Researcher: What surface of the target, an Hpt domain-containing protein from Halocynthiibacter, does this nanobody cover?

The target is: MDPKHQAAHATLEAAIAKATHLPVLDALVVAQFVELLGEKRAVFLVSEFTSEIEALSTRLESVLHLNELTPMRGDLHQASGAAATFGLRRLRAIVLALEQDYHSQGTVCFVELAALLRGLMQISSLEFRAAASNSEN

The starting binder is: QVQLVESGGGLVQPGGSLRLSCVDSRSISDVVSVNWYRQAPGKERELVAALWRESIEIYADSVKGRFTISRDNAKNTVYLQMRDLKPEDTAVYYCNLKRRGSSEFTPWGQGTQVTVSS

Co-folded model of the target and the binder:
């Protein structure tokens, strides 16, 4: 078995496992974002981002072959950037890993990945709203 | 017909422990992913723990270090062990499972109520 191919198979799972140790939010980034825009505007933008993650998750569920992920790369790149801007640290780590290495994910179950993204976005949104109302994390 | 049954909830004092169970009438040896969600009154259902692809444990920050997901194939059961329970953990808890080769997670069951009050 090609060692490079084996290492690539382990990469997304390893990145997800590593991401489970990250805080959901980057507290400083969240505080700065809310200070800049105010609570209402910041919460609204995160809620619109939730819709974008839902759309990505729905597309992932319908993927039958790995080459169907290539057209999604731009959307994944934008999602990782938005997650960074909002301070959604754990979600960003997983989206970034998917953006960078999806071609090597021959054994990935996209239904499971979509469910994970949806769940992590729900957690991120709820914690963001709580942090925005307090201006502290 | 849904064969997935959550149980193990109840009334407990703050600081107490409960172990929730998620039981299927079929063998769980082919289950590759498990999610545990909760829903408090007036709130959205939220992910609290997942066992992703048999081995990766994922927790919401609010429960990390207090909740542990596990499975016992001999008993066809997945567990959520909850320790150091807090009033904010009060909710109905649900599980769903994904089997190898399936295109979907199992439908939601009725859930099991956890109430933490002093």
């Amino acid at each position: 078995m090609d060692p490079k191919h084996q290492a690539a198979h382990a990469t997304l799972e390893a990145a997800i496992a590593k991401a489970t140790h990250l805080p959901v939010l980057d507290a400083l980034v969240v505080a700065q974002f809310v200070e800049l825009l105010g609570e209402k505007r910041a919460v609204f933008l995160v809620s619109e981002f939730t819709s974008e993650i839902e759309a990505l998750s729905t597309r992932l569920e319908s993927v039958l072959h790995l080459n169907e992920l290539t057209p999604m790369r731009g959307d994944l790149h934008q999602a990782s950037g938005a997650a960074a801007t909002f301070g959604l640290r754990r979600l960003r780590a997983i989206v970034l890993a998917l953006e960078q290495d999806y071609h090597s994910q021959g054994t990935v179950c996209f239904v499971e990945l979509a469910a994970l993204l949806r769940g992590l976005m729900q957690i991120s949104s709820l914690e963001f709203r709580a942090a925005a109302s307090n201006s502290e994390n | 017909q849904v064969q997935l049954v959550e149980s193990g909830g109840g009334l407990v004092q703050p600081g107490g422990s409960l172990r929730l169970s998620c039981v299927d009438s079929r063998s769980i040896s082919d289950v590759v992913s498990v999610n545990w969600y909760r829903q408090a009154p007036g709130k959205e259902r939220e992910l609290v723990a997942a066992l992703w692809r048999e081995s990766i444990e994922i927790y919401a920050d609010s429960v990390k270090g207090r909740f542990t997901i596990s499975r016992d194939n001999a008993k066809n059961t997945v567990y959520l062990q909850m320790r150091d329970l807090k009033p904010e953990d009060t909710a109905v808890y649900y599980c769903n499972l994904k089997r190898r080769g399936s295109s979907e997670f199992t439908p939601w069951g009725q859930g099991t109520q956890v109430t933490v009050s002093s």

Modeller: Mainly two helices, one carrying Glu13 and Thr20, the other running from Val111 to Ile123. The binder's CDR2 bridges them, while CDR3 and framework residues lie along the second. Numbering is sequential along each chain, not an antibody scheme. All structures and outcomes here are computed, so real binding may differ.

Researcher: Should I expect valine in place of Ile56 and asparagine in place of Ile58, in CDR2, to boost binding?

Modeller: No, expect a large decline. Ile56 rests against the target's Glu13 and Ala17, and Ile58 against Thr20 and Leu116. The variant has no reliable placement, perhaps because smaller or polar side chains cover this partly hydrophobic patch poorly.

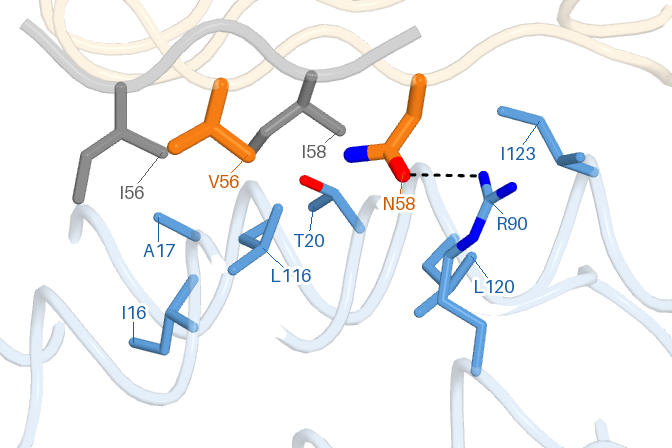
Valine at 56 and asparagine at 58 near the target's Ala17, Thr20 and Leu116, with old side chains gray, new ones orange and target residues blue. Each close-up shows one of several predicted models, with close polar atoms joined by dashes; the text follows the consensus of the predictions, so the two can differ.

Researcher: How would you label tyrosine in place of Phe105, in CDR3?

Modeller: Highly beneficial by prediction, and it becomes the best design so far. Phenylalanine contacts the target's Val111, Glu112 and Ala115, whereas tyrosine lies against Arg118 as the binder shifts. The binder's Tyr37 and Leu47 gain the target's Gln122, and Trp52 hydrogen-bonds to the Glu112 backbone, though Ser33 loses Glu112 and Trp52 loses Glu13. The more polar ring may suit an arginine neighbour.

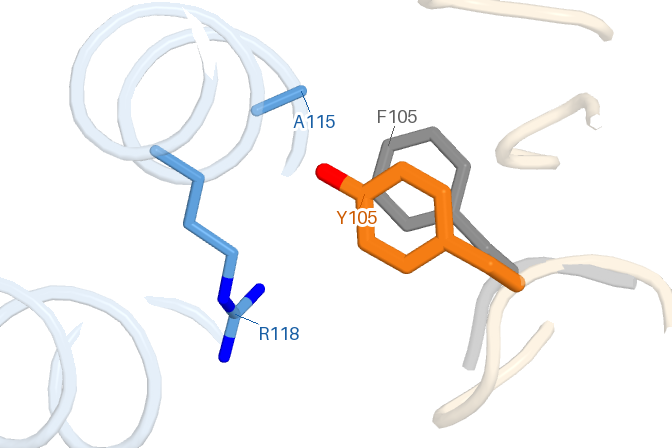
Tyrosine at 105 near the target's Ala115 and Arg118, with the old binder laid onto the new pose.

Researcher: Does binding get worse or better with methionine in place of Val34, in CDR1?

Modeller: Most likely neither, so valine stays. Neither side chain touches the target consistently. A few contacts elsewhere, including the binder's Lys98 with the target's Val111, disappear without apparent cost.

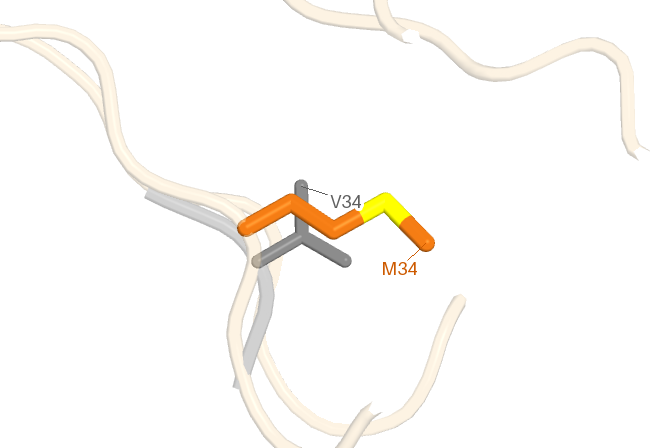
Methionine at 34, with no target residue close enough to draw.

Researcher: Is threonine in place of both Ser55 in CDR2 and Ser103 in CDR3 favourable?

Modeller: No, it is predicted to be very unfavourable. Ser55 hydrogen-bonds to the target's Glu13, a contact that both Thr55 and neighbouring Ile56 lose. Thr103 meets the target's Glu61, which serine only grazes. Losing Glu13 may outweigh that gain, but the changes cannot be separated.

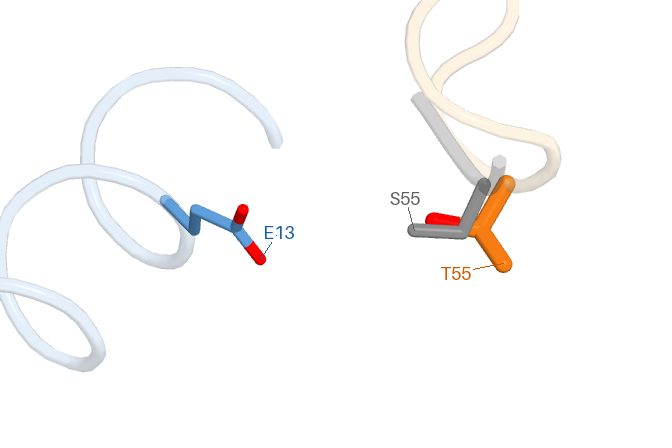
Threonine at 55 near the target's Glu13.

Researcher: Would you expect a boost from alanine in place of Ile56 and leucine in place of Ile58?

Modeller: No, expect a steep decline. The isoleucines now cover the target's Glu13, Ile16, Ala17 and Leu120, and the variant's position is uncertain. Both replacements are hydrophobic, so size or shape probably matters too.

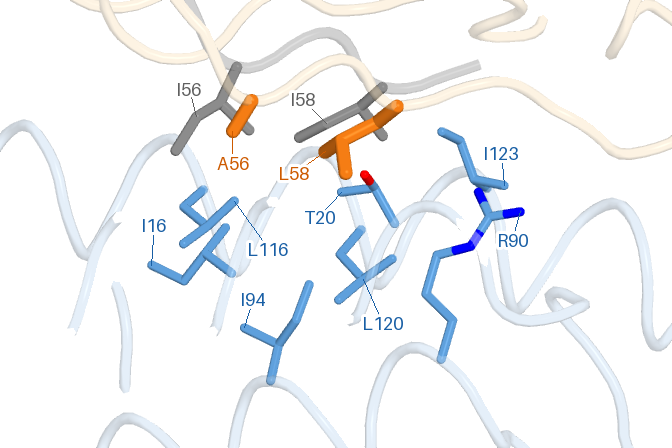
Alanine at 56 and leucine at 58 near the target's Ile16, Leu116 and Leu120.

Researcher: What label fits tyrosine in place of Arg53 in CDR2, with leucine in place of Arg100 in CDR3?

Modeller: Strongly detrimental, as predicted. Both arginines form salt bridges with the target's Glu112, which neutral side chains cannot replace. No dependable pose emerges, and either change could be responsible.

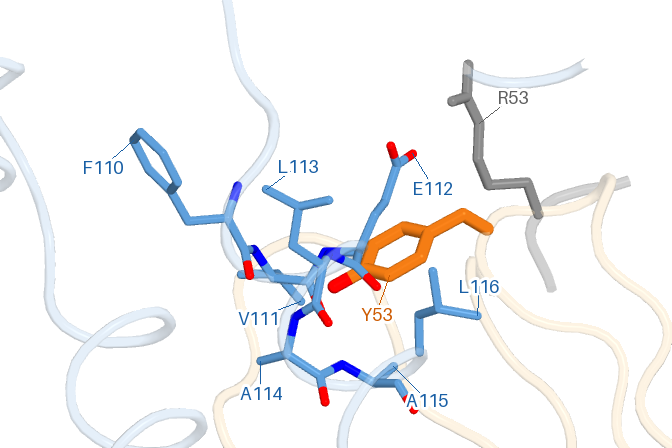
Tyrosine at 53 near the target's Glu112, with the variant laid onto the earlier pose.

Researcher: Is binding worse or better with tyrosine in place of Lys98 and isoleucine in place of Tyr105, both in CDR3?

Modeller: Much worse, most likely. Lys98 pairs with the target's Glu61 and touches Val111, despite Arg118's like charge nearby. The variant removes both that lysine and the ring against Arg118, which may explain why it finds no settled position.

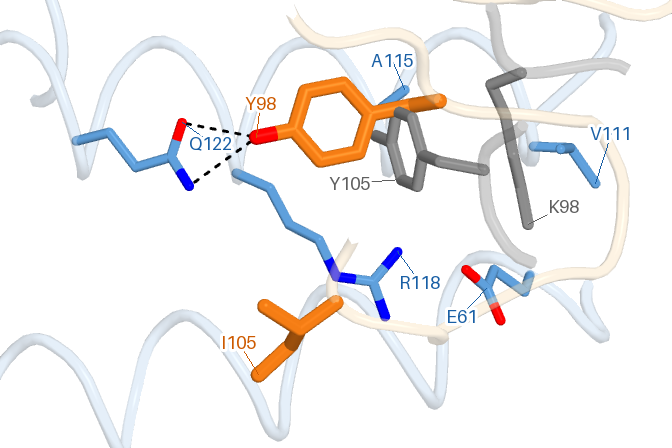
Tyrosine at 98 and isoleucine at 105 near the target's Glu61, Val111 and Arg118.

Researcher: Is valine in place of both Tyr59 in CDR2 and Arg100 favourable?

Modeller: Yes, it is predicted to be favourable, and both valines join the best design so far. Position 59 keeps its backbone hydrogen bond to the target's Arg90. Val100 gives up the Glu112 salt bridge and only brushes Cys109 and Val111, while the binder's Lys64 loses its bond to the target's Thr20 backbone. These contacts don't explain the gain, but Arg100 appears dispensable.

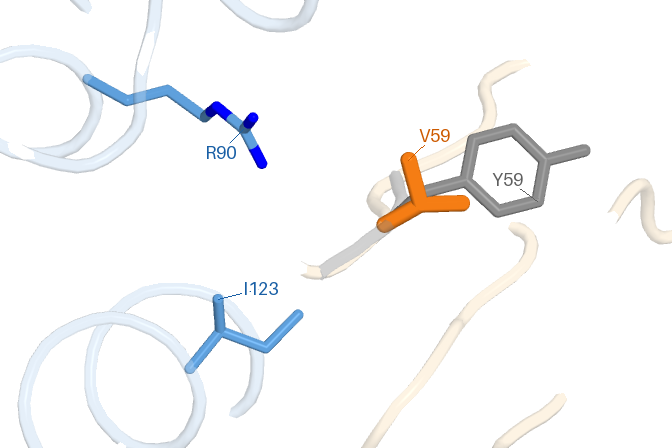
Valine at 59 near the target's Arg90 and Ile123.

Researcher: Should I expect tyrosine in place of Val59, with leucine in place of Tyr105, to improve binding?

Modeller: No, expect a large drop. Val59 bonds to the target's Arg90 and Tyr105 leans on Arg118, but the variant cannot be placed reliably. Leucine may be a poor substitute for a ring beside arginine, though either change could contribute.

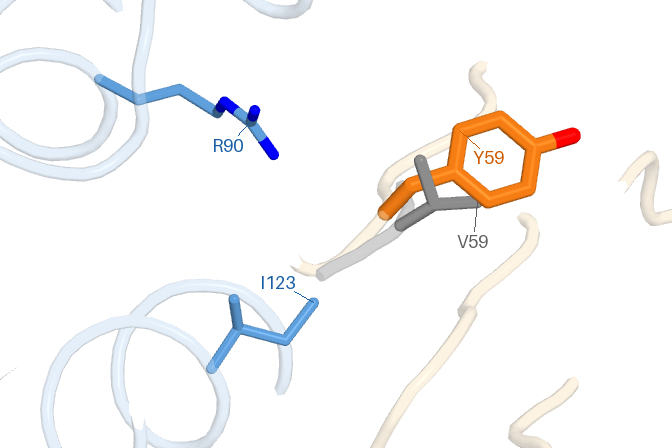
Tyrosine at 59 near the target's Arg90 and Ile123.

Researcher: Which label suits asparagine in place of Ser33 in CDR1, with methionine in place of Arg53?

Modeller: Very detrimental, by prediction. Ser33 only skims the target's Ala115, but Arg53 bridges Glu13 and Glu112. Methionine offers length without charge, a plausible reason why no clear pose forms, though asparagine may share the blame.

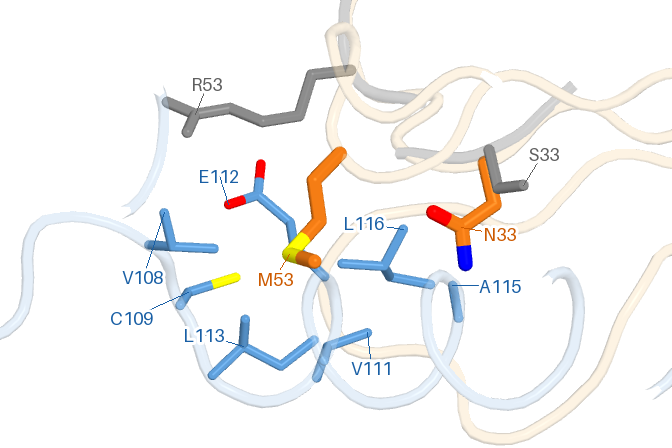
Asparagine at 33 and methionine at 53 near the target's Glu112 and Ala115, with the variant laid onto the earlier pose.

Researcher: Does proline in place of Tyr105 make binding worse or better?

Modeller: Far worse, most likely. The contact with the target's Arg118 goes, and proline makes no lasting one of its own. It lacks tyrosine's reach and may also constrain the loop.

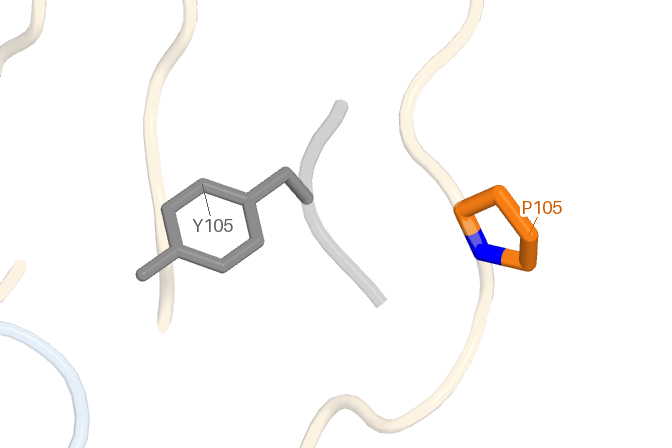
Proline at 105, with the old binder laid onto the new pose and no target residue close enough to draw.

Researcher: Is tyrosine in place of Val59 favourable by itself?

Modeller: No, it is predicted to be unfavourable. The backbone bond to the target's Arg90 persists, the binder's Ile58 gains the target's Ile123, and Lys64 regains Thr20. This isolates a preference for valine at 59, although the contacts don't explain it.

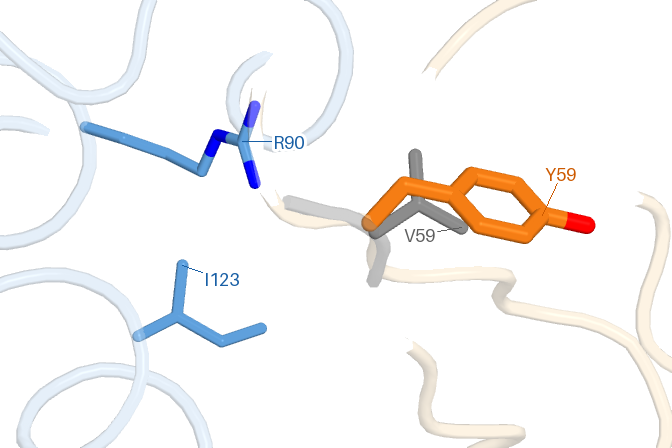
Tyrosine at 59 beside the target's Arg90 and Ile123.

Researcher: Should I expect a gain from phenylalanine in place of Val32 in CDR1, with lysine in place of Ile56?

Modeller: No, expect a sharp decline. Val32 sits against the target's Glu112, and Ile56 against Glu13 and Ala17. The variant's placement is unresolved. The ring may crowd the helix, or lysine may fit poorly despite the nearby glutamate.

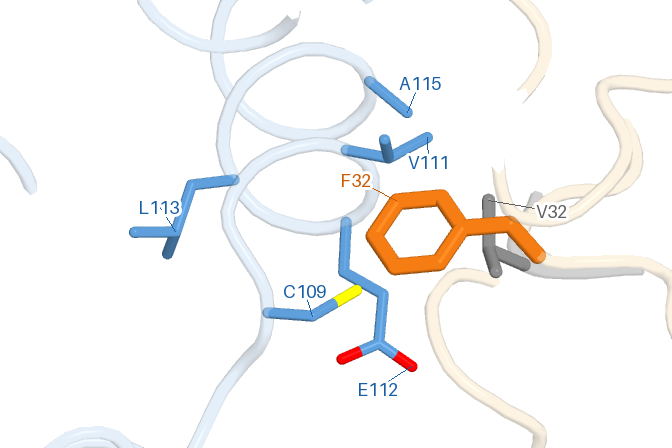
Phenylalanine at 32 near the target's Val111 and Glu112, with the variant laid onto the earlier pose.

Researcher: How would you label phenylalanine in place of Tyr105?

Modeller: Strongly detrimental in the prediction. Tyrosine rests on the target's Arg118, whereas phenylalanine leaves the pose in doubt. Only the hydroxyl differs, so an aromatic ring alone seems insufficient, although no specific hydrogen bond accounts for this.

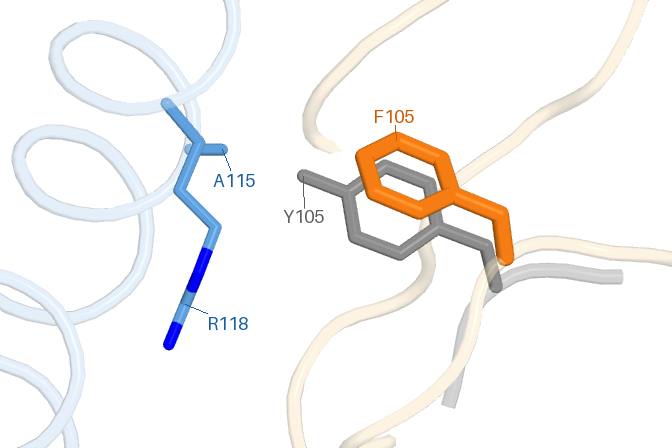
Phenylalanine at 105 near the target's Ala115 and Arg118.

Researcher: Is binding worse or better with aspartate in place of Ser33 and phenylalanine in place of Trp52, in CDR2?

Modeller: Much worse, most likely, with no trustworthy pose. Trp52 contacts the target's Ile16, Val108, Glu112 and Leu116 and hydrogen-bonds to the Glu112 backbone. Phenylalanine is smaller and has no side-chain donor, while aspartate puts negative charge near Glu112. Either could matter.

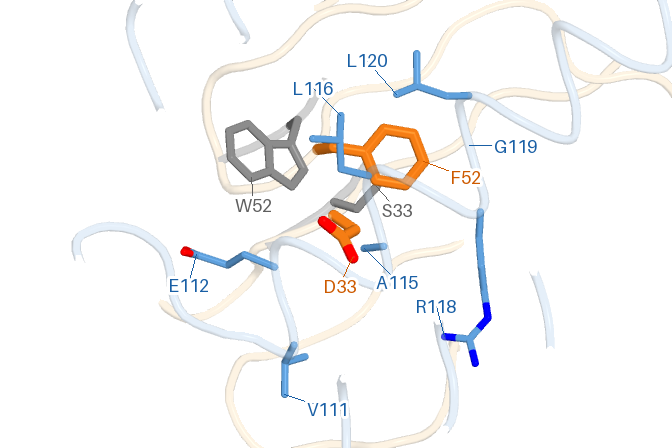
Aspartate at 33 and phenylalanine at 52 near the target's Glu112, Ala115 and Leu116, with the variant laid onto the earlier pose.

Researcher: Which design is best overall?

Modeller: The one carrying Val59, Val100 and Tyr105. It is predicted to bind far better than the start, with a confidently modelled interface.

Its sequence is: QVQLVESGGGLVQPGGSLRLSCVDSRSISDVVSVNWYRQAPGKERELVAALWRESIEIVADSVKGRFTISRDNAKNTVYLQMRDLKPEDTAVYYCNLKRVGSSEYTPWGQGTQVTVSS

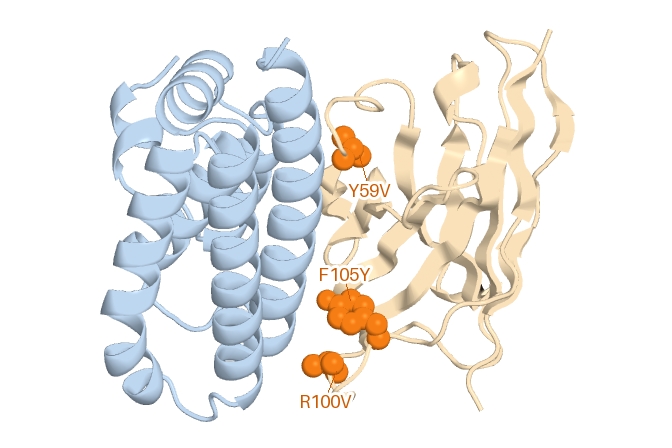
The whole final complex, with the target pale blue, the binder pale orange and side chains that differ from the start as orange spheres.

Researcher: What does this target want from a binder?

Modeller: The predictions most clearly favour tyrosine at 105, against the target's Arg118, and valine over tyrosine at 59. They also support keeping the binder's Trp52 and Ile56 on the hydrophobic patch between the helices, with Ile58 and Ser55 alongside, and positive charges at 53, for the target's Glu13 and Glu112, and 98, for its Glu61. That evidence is less direct, coming from paired changes. In the framework, unchanged throughout, Tyr37 and Leu47 meet the target's Gln122, and Asp61 pairs with its Arg90.

Position 34 tolerates methionine, and 100 needs no charge. The predictions argue against replacing Tyr105, even with phenylalanine, shrinking CDR2's hydrophobic side chains, or neutralising Arg53.